The target is a DUF4258 domain-containing protein from Actinomycetota, or possibly one domain of it.

Target sequence: MTADYNFTVAGLRRVLSRDLSPAAVWQVLGSDRRVIRRADPYVLVIGISDTGDYLAVLVQPAGEDDGEDLGWDVVDARPLDEQEREAFNKITGRTP

The binding site lies mostly on the target's strands, where A39, Y42, L44, A56, L58 and V75 offer a largely nonpolar surface, alongside Q60, D76 and A77. The site also holds several arginines: R37, R38 and R78 in strands, and R14 and R18 in helical structure. D40 and P41 sit in a loop.

The binder is a nanobody, numbered sequentially along its chain rather than by an antibody scheme.

Starting design: EVQLVESGGGLVQAGGSLRLSCVASGIILSLEIMAWYRQPPGNERDWVATIDGGVTRYADSVKGRFTVSRDNAKNTLYLQMNSLEPEDTATYYCWDISRRIWGQGTLVTVSS

Predicted starting complex, target first:
Amino acid sequence: MTADYNFTVAGLRRVLSRDLSPAAVWQVLGSDRRVIRRADPYVLVIGISDTGDYLAVLVQPAGEDDGEDLGWDVVDARPLDEQEREAFNKITGRTP
Amino acid sequence: EVQLVESGGGLVQAGGSLRLSCVASGIILSLEIMAWYRQPPGNERDWVATIDGGVTRYADSVKGRFTVSRDNAKNTLYLQMNSLEPEDTATYYCWDISRRIWGQGTLVTVSS
């Protein structure tokens, strides 16, 4: 595992409010087939869960202690809409 | 379809106030992390403020003068701008961070 991710309280609340499983979020974050987009000060990680759900996962750097990286906070996740799924498939060479 | 529509811009004298609105459709605004940006004439878009649930953050140049708020019943984001200065002249945009969607913008002109 090349990065540490943790939900913020708000992030977990959002995920559960959208009826998403935290496991699906972890699967996207650990996937080899991800699309990364900047959404300053956040980063958007887009991918597909093991059950085939397309998700956009919003992360930010966790707090720092004198230049030491503390990993990433997961602050939100949401499903992709149809246009976003089509774009993801074109970028990654995936067919539906 | 997700849409963000800004309004409330106009011409105002230095020292004056304006309130901008951003009406959202196709999303539940209270679940979103939203921001205000502005683009001064001939310049890039600059961050102004972010609202994340109940937590708000502001650029140093607007702290104490601008307030972001949200009316969940109207699915509307607000930017209250007080003590306006000529350097606040810009087109103001609301921005949905995770969806990377901009509104069309509303022009604010502050005259001296």
């Amino acid at each position: 595992m090349t990065a540490d991710y943790n939900f913020t309280v708000a992030g977990l609340r959002r995920v559960l409010s959208r009826d998403l499983s935290p496991a699906a979020v972890w699967q996207v974050l650990g996937s080899d087939r991800r699309v990364i987009r900047r959404a300053d000060p956040y980063v958007l990680v887009i991918g597909i869960s093991d059950t085939g759900d397309y998700l956009a996962v919003l992360v930010q750097p966790a707090g720092e202690d004198d230049g030491e990286d503390l990993g990433w906070d997961v602050v939100d996740a949401r499903p992709l809409d149809e246009q976003e799924r089509e774009a993801f498939n074109k970028i990654t060479g995936r067919t539906p | 379809e997700v849409q963000l529509v800004e309004s409330g811009g106009g011409l105002v004298q230095a020292g004056g106030s304006l309130r901008l609105s951003c009406v959202a459709s196709g999303i539940i605004l209270s679940l979103e992390i939203m921001a205000w940006y502005r683009q001064p004439p001939g310049n890039e878009r600059d961050w102004v403020a972010t609202i994340d649930g109940g937590v708000t953050r502001y650029a140093d140049s607007v702290k104490g003068r601008f307030t972001v708020s949200r009316d969940n019943a109207k699915n509307t984001l607000y930017l209250q701008m007080n003590s306006l200065e000529p350097e606040d002249t810009a087109t103001y945009y609301c921005w949905d961070i995770s969806r990377r969607i901009w509104g069309q913008g509303t022009l604010v002109t502050v005259s001296s």

Every structure and binding effect here comes from computation, not from measurement.

## Trial 1: Positions 31 and 33

The binder's CDR1 takes two substitutions, L to E at position 31 and I to L at position 33. L31 rests on target R18 and hydrogen-bonds through its backbone to R14 and R18, while I33 lies against target R14, Y42 and V75. Is this a predicted improvement or a regression? An improvement, and both are carried forward.

E31 keeps only the backbone bond to R14, and L33 keeps Y42 and V75. Binder Y37 gains hydrogen bonds to the backbone of target A39 and D40. The nanobody may be settling better onto the strands, though neither substitution can take the credit alone.

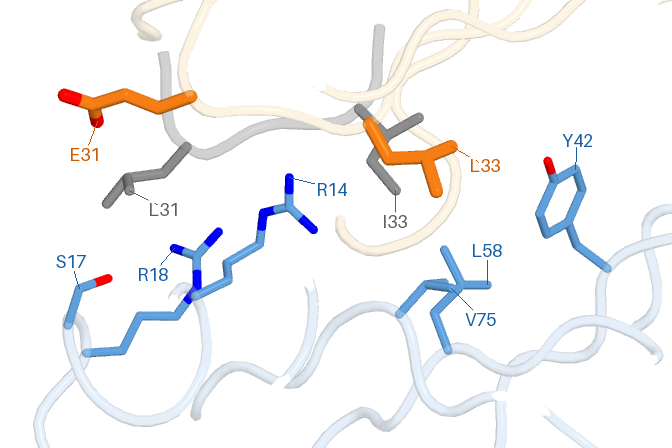
L31E and I33L near target R14, R18, Y42 and V75, with old side chains gray, new ones orange and target residues blue. Only one of the repeated predictions is pictured each time, with dashes for its possible hydrogen bonds; the text counts only contacts that most of the models share.

## Trial 2: Positions 33 and 97

This pair is L to I at position 33 and I to V at position 97, in CDR3. Both old residues touch target Y42, with L33 also on V75 and I97 on L58. Does predicted binding drop? Yes, it drops sharply.

V97 keeps the same partners, but I33 trades Y42 for R14, and binder W47 loses Y42 as well. Packing around that tyrosine probably loosens.

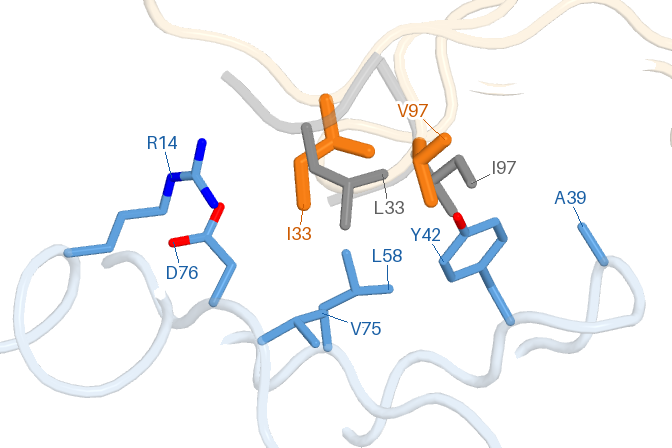
L33I and I97V near target R14, Y42, L58 and V75.

## Trial 3: Position 33

Binder L33 sits against target Y42 and V75. If we change L to R at position 33, do we lose predicted affinity? Yes, it falls steeply.

No reliable binding pose emerges. Arginine would bring a long, positive side chain to a nonpolar patch near target R14, a likely mismatch.

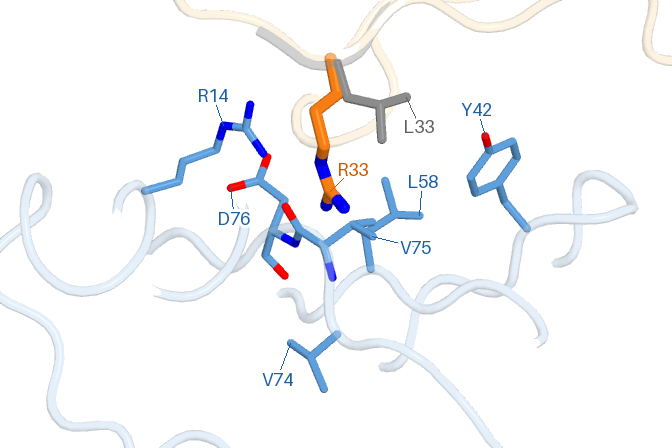
L33R laid onto the earlier pose, near target R14, Y42 and V75.

## Trial 4: Position 97

Binder I97 presses against target Y42 and L58. Would I to S at position 97 disrupt predicted binding? Yes, severely.

The variant cannot be placed with confidence. Small, polar serine probably leaves bare the hydrophobic surface that isoleucine covers.

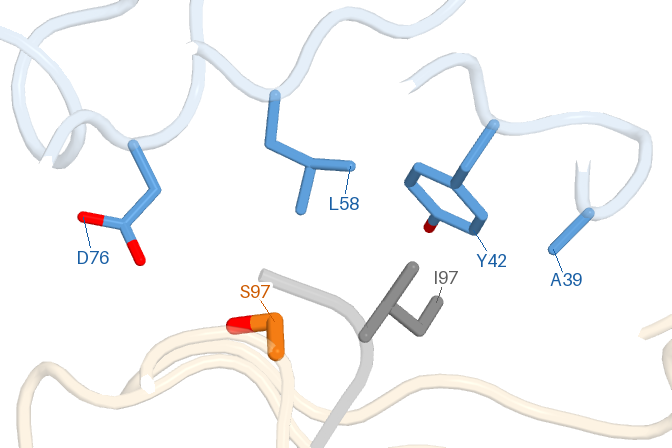
I97S laid onto the earlier pose, near target Y42 and L58.

## Trial 5: Positions 57 and 98

Here the substitutions are R to P at position 57, in CDR2, and S to D at position 98, in CDR3. R57 hydrogen-bonds to target Y42 and Q60. S98 touches target L58 and hydrogen-bonds to D76 and, through its backbone, R78. Does the prediction improve or regress? It regresses by a wide margin.

No convincing complex forms. Aspartate may repel target D76, and proline may distort the binder's backbone, but the two effects cannot be separated.

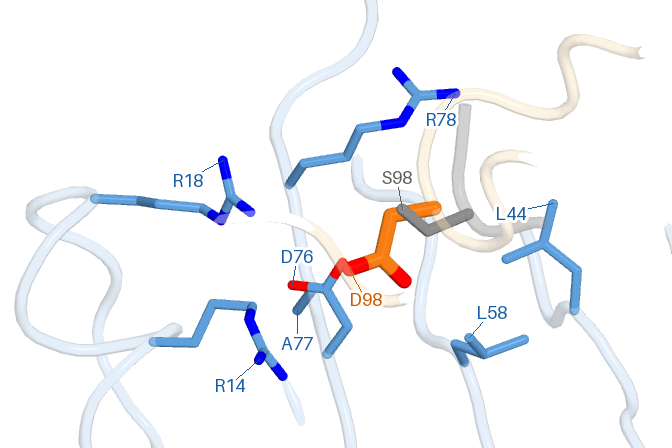
S98D laid onto the earlier pose, near target L58, D76 and R78.

## Trial 6: Position 98

Now judge S to L at position 98, replacing the serine that touches target L58 and bonds to D76 and R78. Does predicted binding drop? No, it climbs, and L98 joins the running best.

Leucine gives up the hydrogen bond to D76 and keeps the backbone bond to R78. It nestles among target A56, L58, D76, A77 and R78. Filling this hollow appears to be worth more than the lost polar contact.

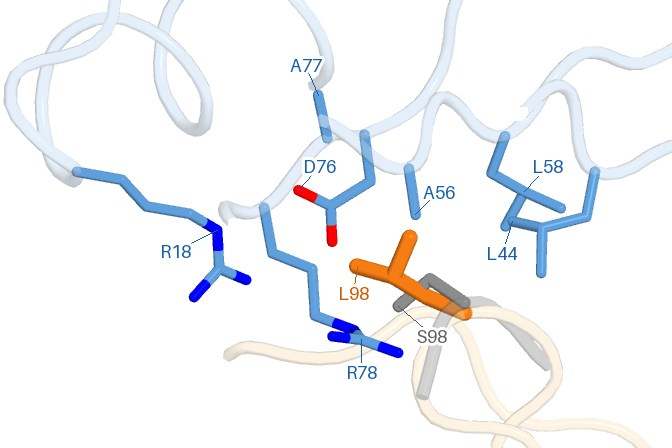
S98L among target A56, L58, D76, A77 and R78.

## Trial 7: Position 57

In the running best, binder R57 hydrogen-bonds to target Q60. If we change R to K at position 57, do we lose predicted affinity? No, it stays about the same, and the running best retains arginine.

Lysine only grazes Q60, which suggests that this hydrogen bond contributes little.

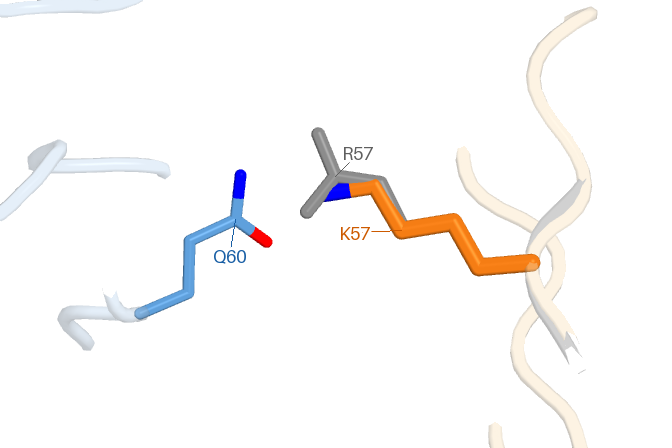
R57K beside target Q60.

## Trial 8: Position 98

Binder L98 occupies the hollow lined by target A56, L58, D76, A77 and R78. Would L to Y at position 98 disrupt predicted binding? Yes, drastically.

The variant finds no dependable pose. Tyrosine's rigid ring and hydroxyl are probably more than this space can hold.

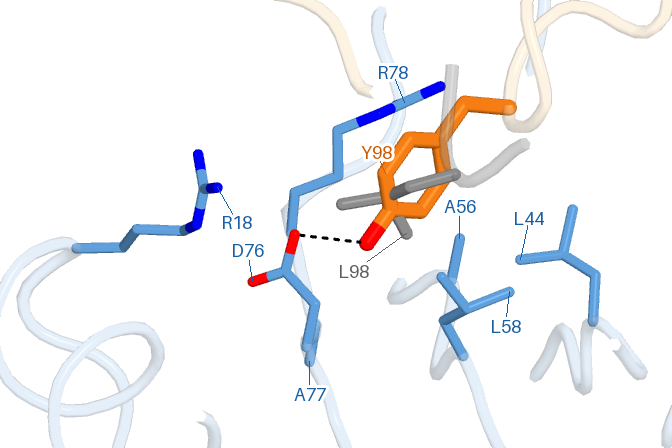
L98Y near target A56, L58, D76 and R78.

## Trial 9: Position 33

The substitution is L to F at position 33, where leucine now touches target Y42, L58 and V75. Is the variant a predicted improvement or a regression? A regression.

Phenylalanine reaches the same residues, but the hydrogen bonds from binder Y37 to target D40 and from binder R57 to target Q60 disappear. The larger ring may nudge the nanobody out of position.

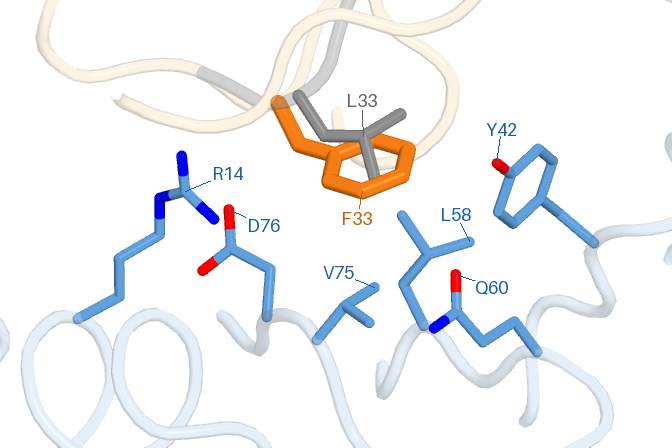
L33F against target Y42, L58 and V75.

## Trial 10: Positions 32 and 98

Consider E to Y at position 32, in CDR1, with L to V at position 98. E32 sits near the similarly charged target D76, and L98 fills the hollow by target A56 and L58. Does computed binding drop? Yes, it drops.

Y32 merely brushes target R14, R18 and D76, and the shorter V98 no longer reaches A56 or A77. An underfilled hollow is a plausible cause, though losing an acid near the target's arginines could also matter.

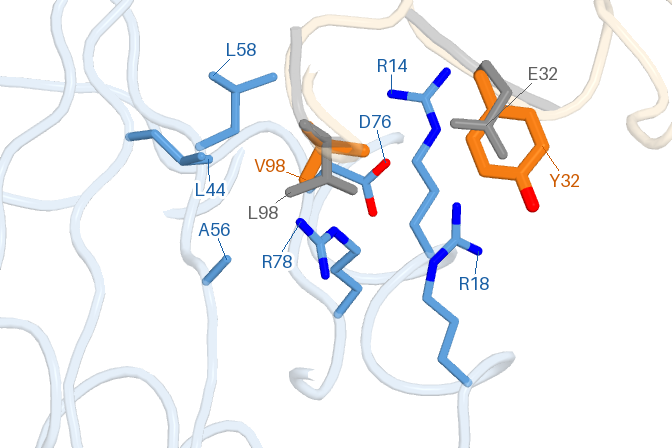
E32Y and L98V near target R14, R18, L58 and D76.

## Trial 11: Position 50

Binder T50, in CDR2, both rests on target Y42 and hydrogen-bonds to it. If we change T to Y at position 50, do we lose predicted affinity? Yes, it falls heavily.

The prediction yields no trustworthy arrangement. Threonine offers a hydroxyl on a compact side chain, whereas a tyrosine would probably crowd Y42.

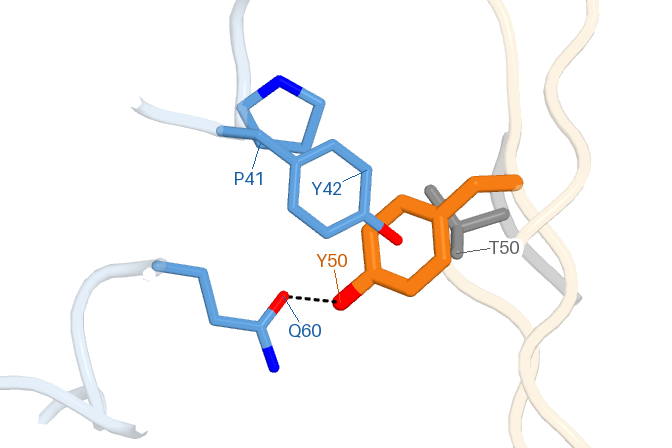
T50Y near target P41, Y42 and Q60.

## Trial 12: Position 98

Would L to M at position 98, replacing the leucine that contacts target A56, L58, D76, A77 and R78, disrupt predicted binding? Yes, and badly.

Methionine keeps nearly all those contacts, exchanging A56 for L44, so they hardly explain the size of the loss. Leucine's branched shape may fit better than a flexible, unbranched chain.

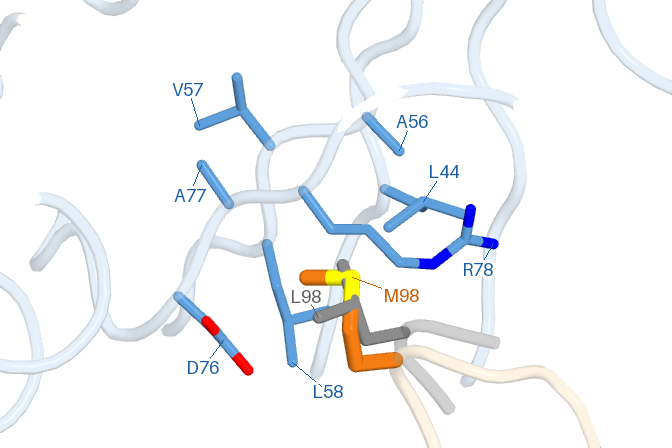
L98M among target L44, A56, L58 and R78.

## Trial 13: Position 95

The substitution is W to I at position 95, where the CDR3 tryptophan leans on target A39. Is predicted binding better or worse than in the running best? Neither; it performs on par, and W95 stays.

Isoleucine makes no lasting contact with the target, so this touch on A39 seems dispensable.

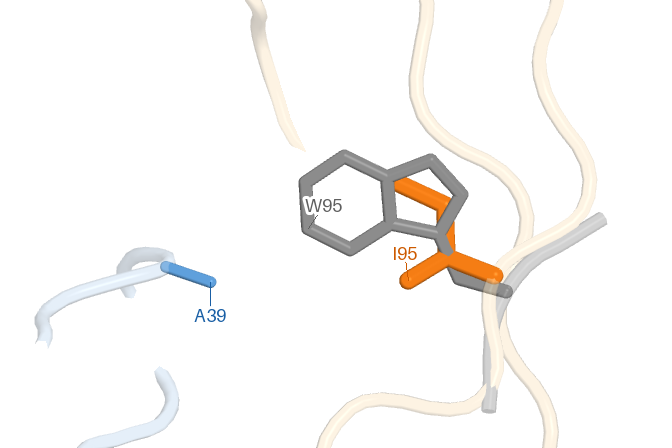
W95I near target A39.

## Trial 14: Positions 33 and 97

Judge L to D at position 33 together with I to W at position 97. Both old residues lie on target Y42 and L58, and L33 also meets V75. Does predicted binding drop? Yes, it plunges.

No credible pose results. Aspartate puts a charge against nonpolar surface and tryptophan adds considerable bulk, so either could be responsible.

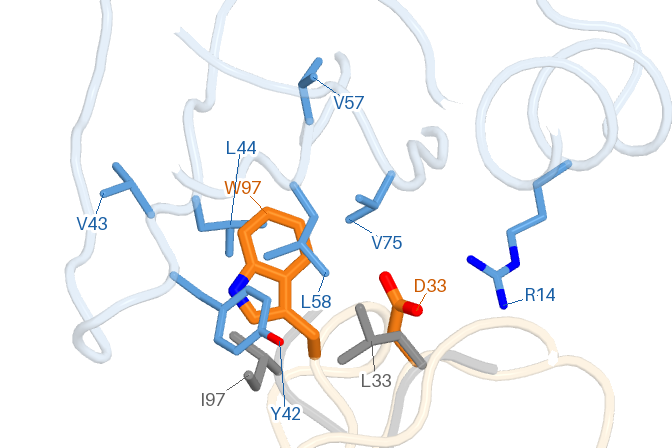
L33D and I97W laid onto the earlier pose, near target Y42, L58 and V75.

## Trial 15: Positions 31 and 32

Binder E31 bonds through its backbone to target R14, and E32 lies near target D76. If we change E to Y at position 31 and E to W at position 32, do we lose predicted affinity? Yes, affinity falls.

W32 settles against target R18, but Y31 scarcely reaches R14. Removing two negative charges beside these arginines may cost more than the new packing returns.

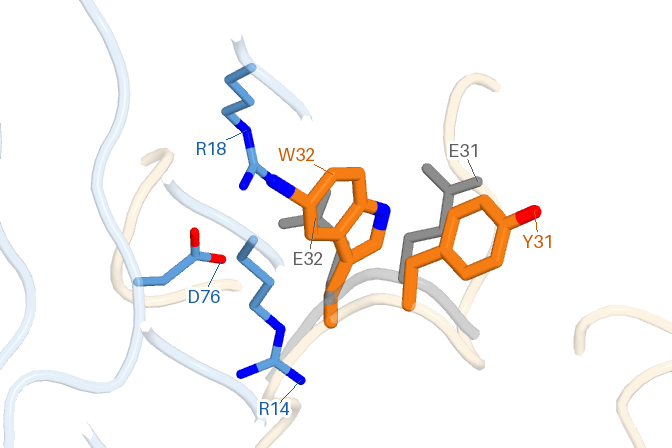
E31Y and E32W near target R14, R18 and D76.

## Trial 16: Position 100

Binder R100, in CDR3, lies against target R37 and L44, bringing two positive charges close together. Would R to W at position 100 disrupt predicted binding? No, it enhances binding, and W100 is carried forward.

Tryptophan spreads across target R37, R38, A39 and L44, and binder R45 gains a hydrogen bond to the backbone of R38. Binder L33 loses target V75 and L98 loses A56, but relief from repulsion and broader packing probably outweigh those losses.

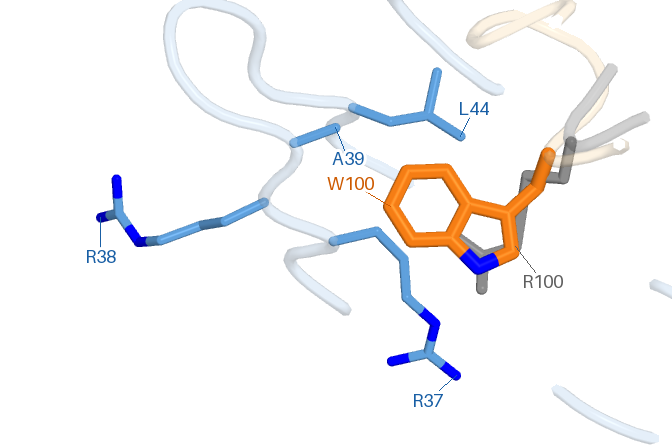
R100W against target R37, R38, A39 and L44.

## Trial 17: Position 97

The substitution is I to K at position 97, where isoleucine contacts target Y42 and L58. Is this a predicted improvement or a regression? A large regression.

Lysine keeps both contacts and even hydrogen-bonds to Y42, but binder L33 loses its hold on Y42 and L58. One hydrogen bond is unlikely to repay placing a charge in this hydrophobic cluster.

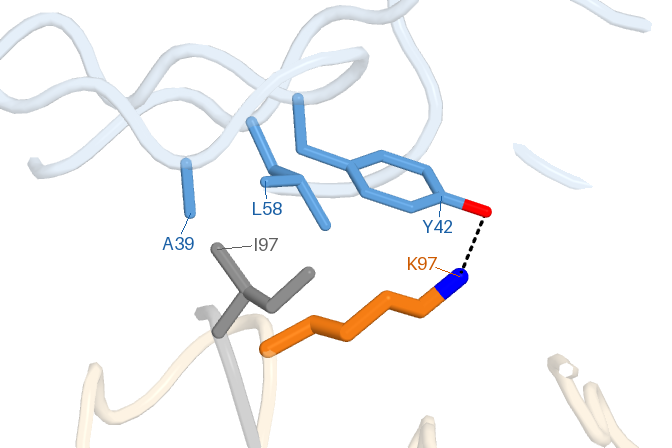
I97K beside target A39, Y42 and L58.

## What this target wants

The overall best design comes from trial 16 and carries E31, L33, L98 and W100. It is predicted to bind far better than the starting design, with a confidently modelled interface.

Final design: EVQLVESGGGLVQAGGSLRLSCVASGIILSEELMAWYRQPPGNERDWVATIDGGVTRYADSVKGRFTVSRDNAKNTLYLQMNSLEPEDTATYYCWDILRWIWGQGTLVTVSS

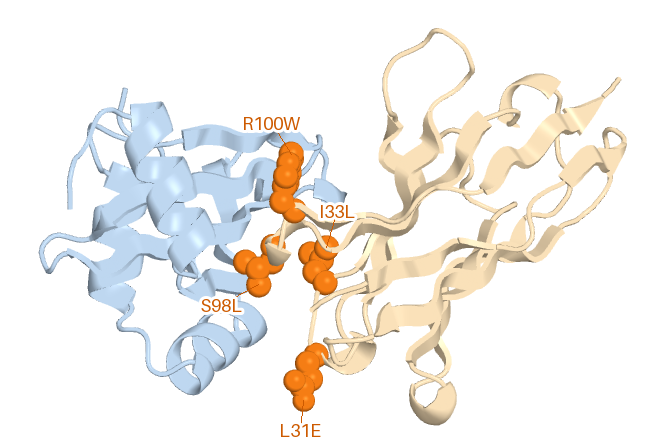
The final complex, with the target pale blue, the binder pale orange and the side chains that differ from the start as orange spheres.

The predictions favor a closely fitted hydrophobic center. Binder L33 and I97 cover target Y42 and L58, compact T50 hydrogen-bonds to Y42, and L98 lies against target L58 and D76 through R78. Leucine does best at position 98, where even methionine fares poorly. At position 100, a broad, neutral ring suits the surface by target R37 better than a positive charge.

Around that center, the modelled complex has salt bridges from binder E32 to target R18 and from binder D52 to target R14, while framework Y37 and R45 bond to the target's backbone. Positions 57 and 95 tolerate the substitutions tried.

The predictions argue against charges at positions 33 and 97, shrinking position 97, aromatic rings at 33, 50 and 98, and replacing both CDR1 glutamates with aromatics.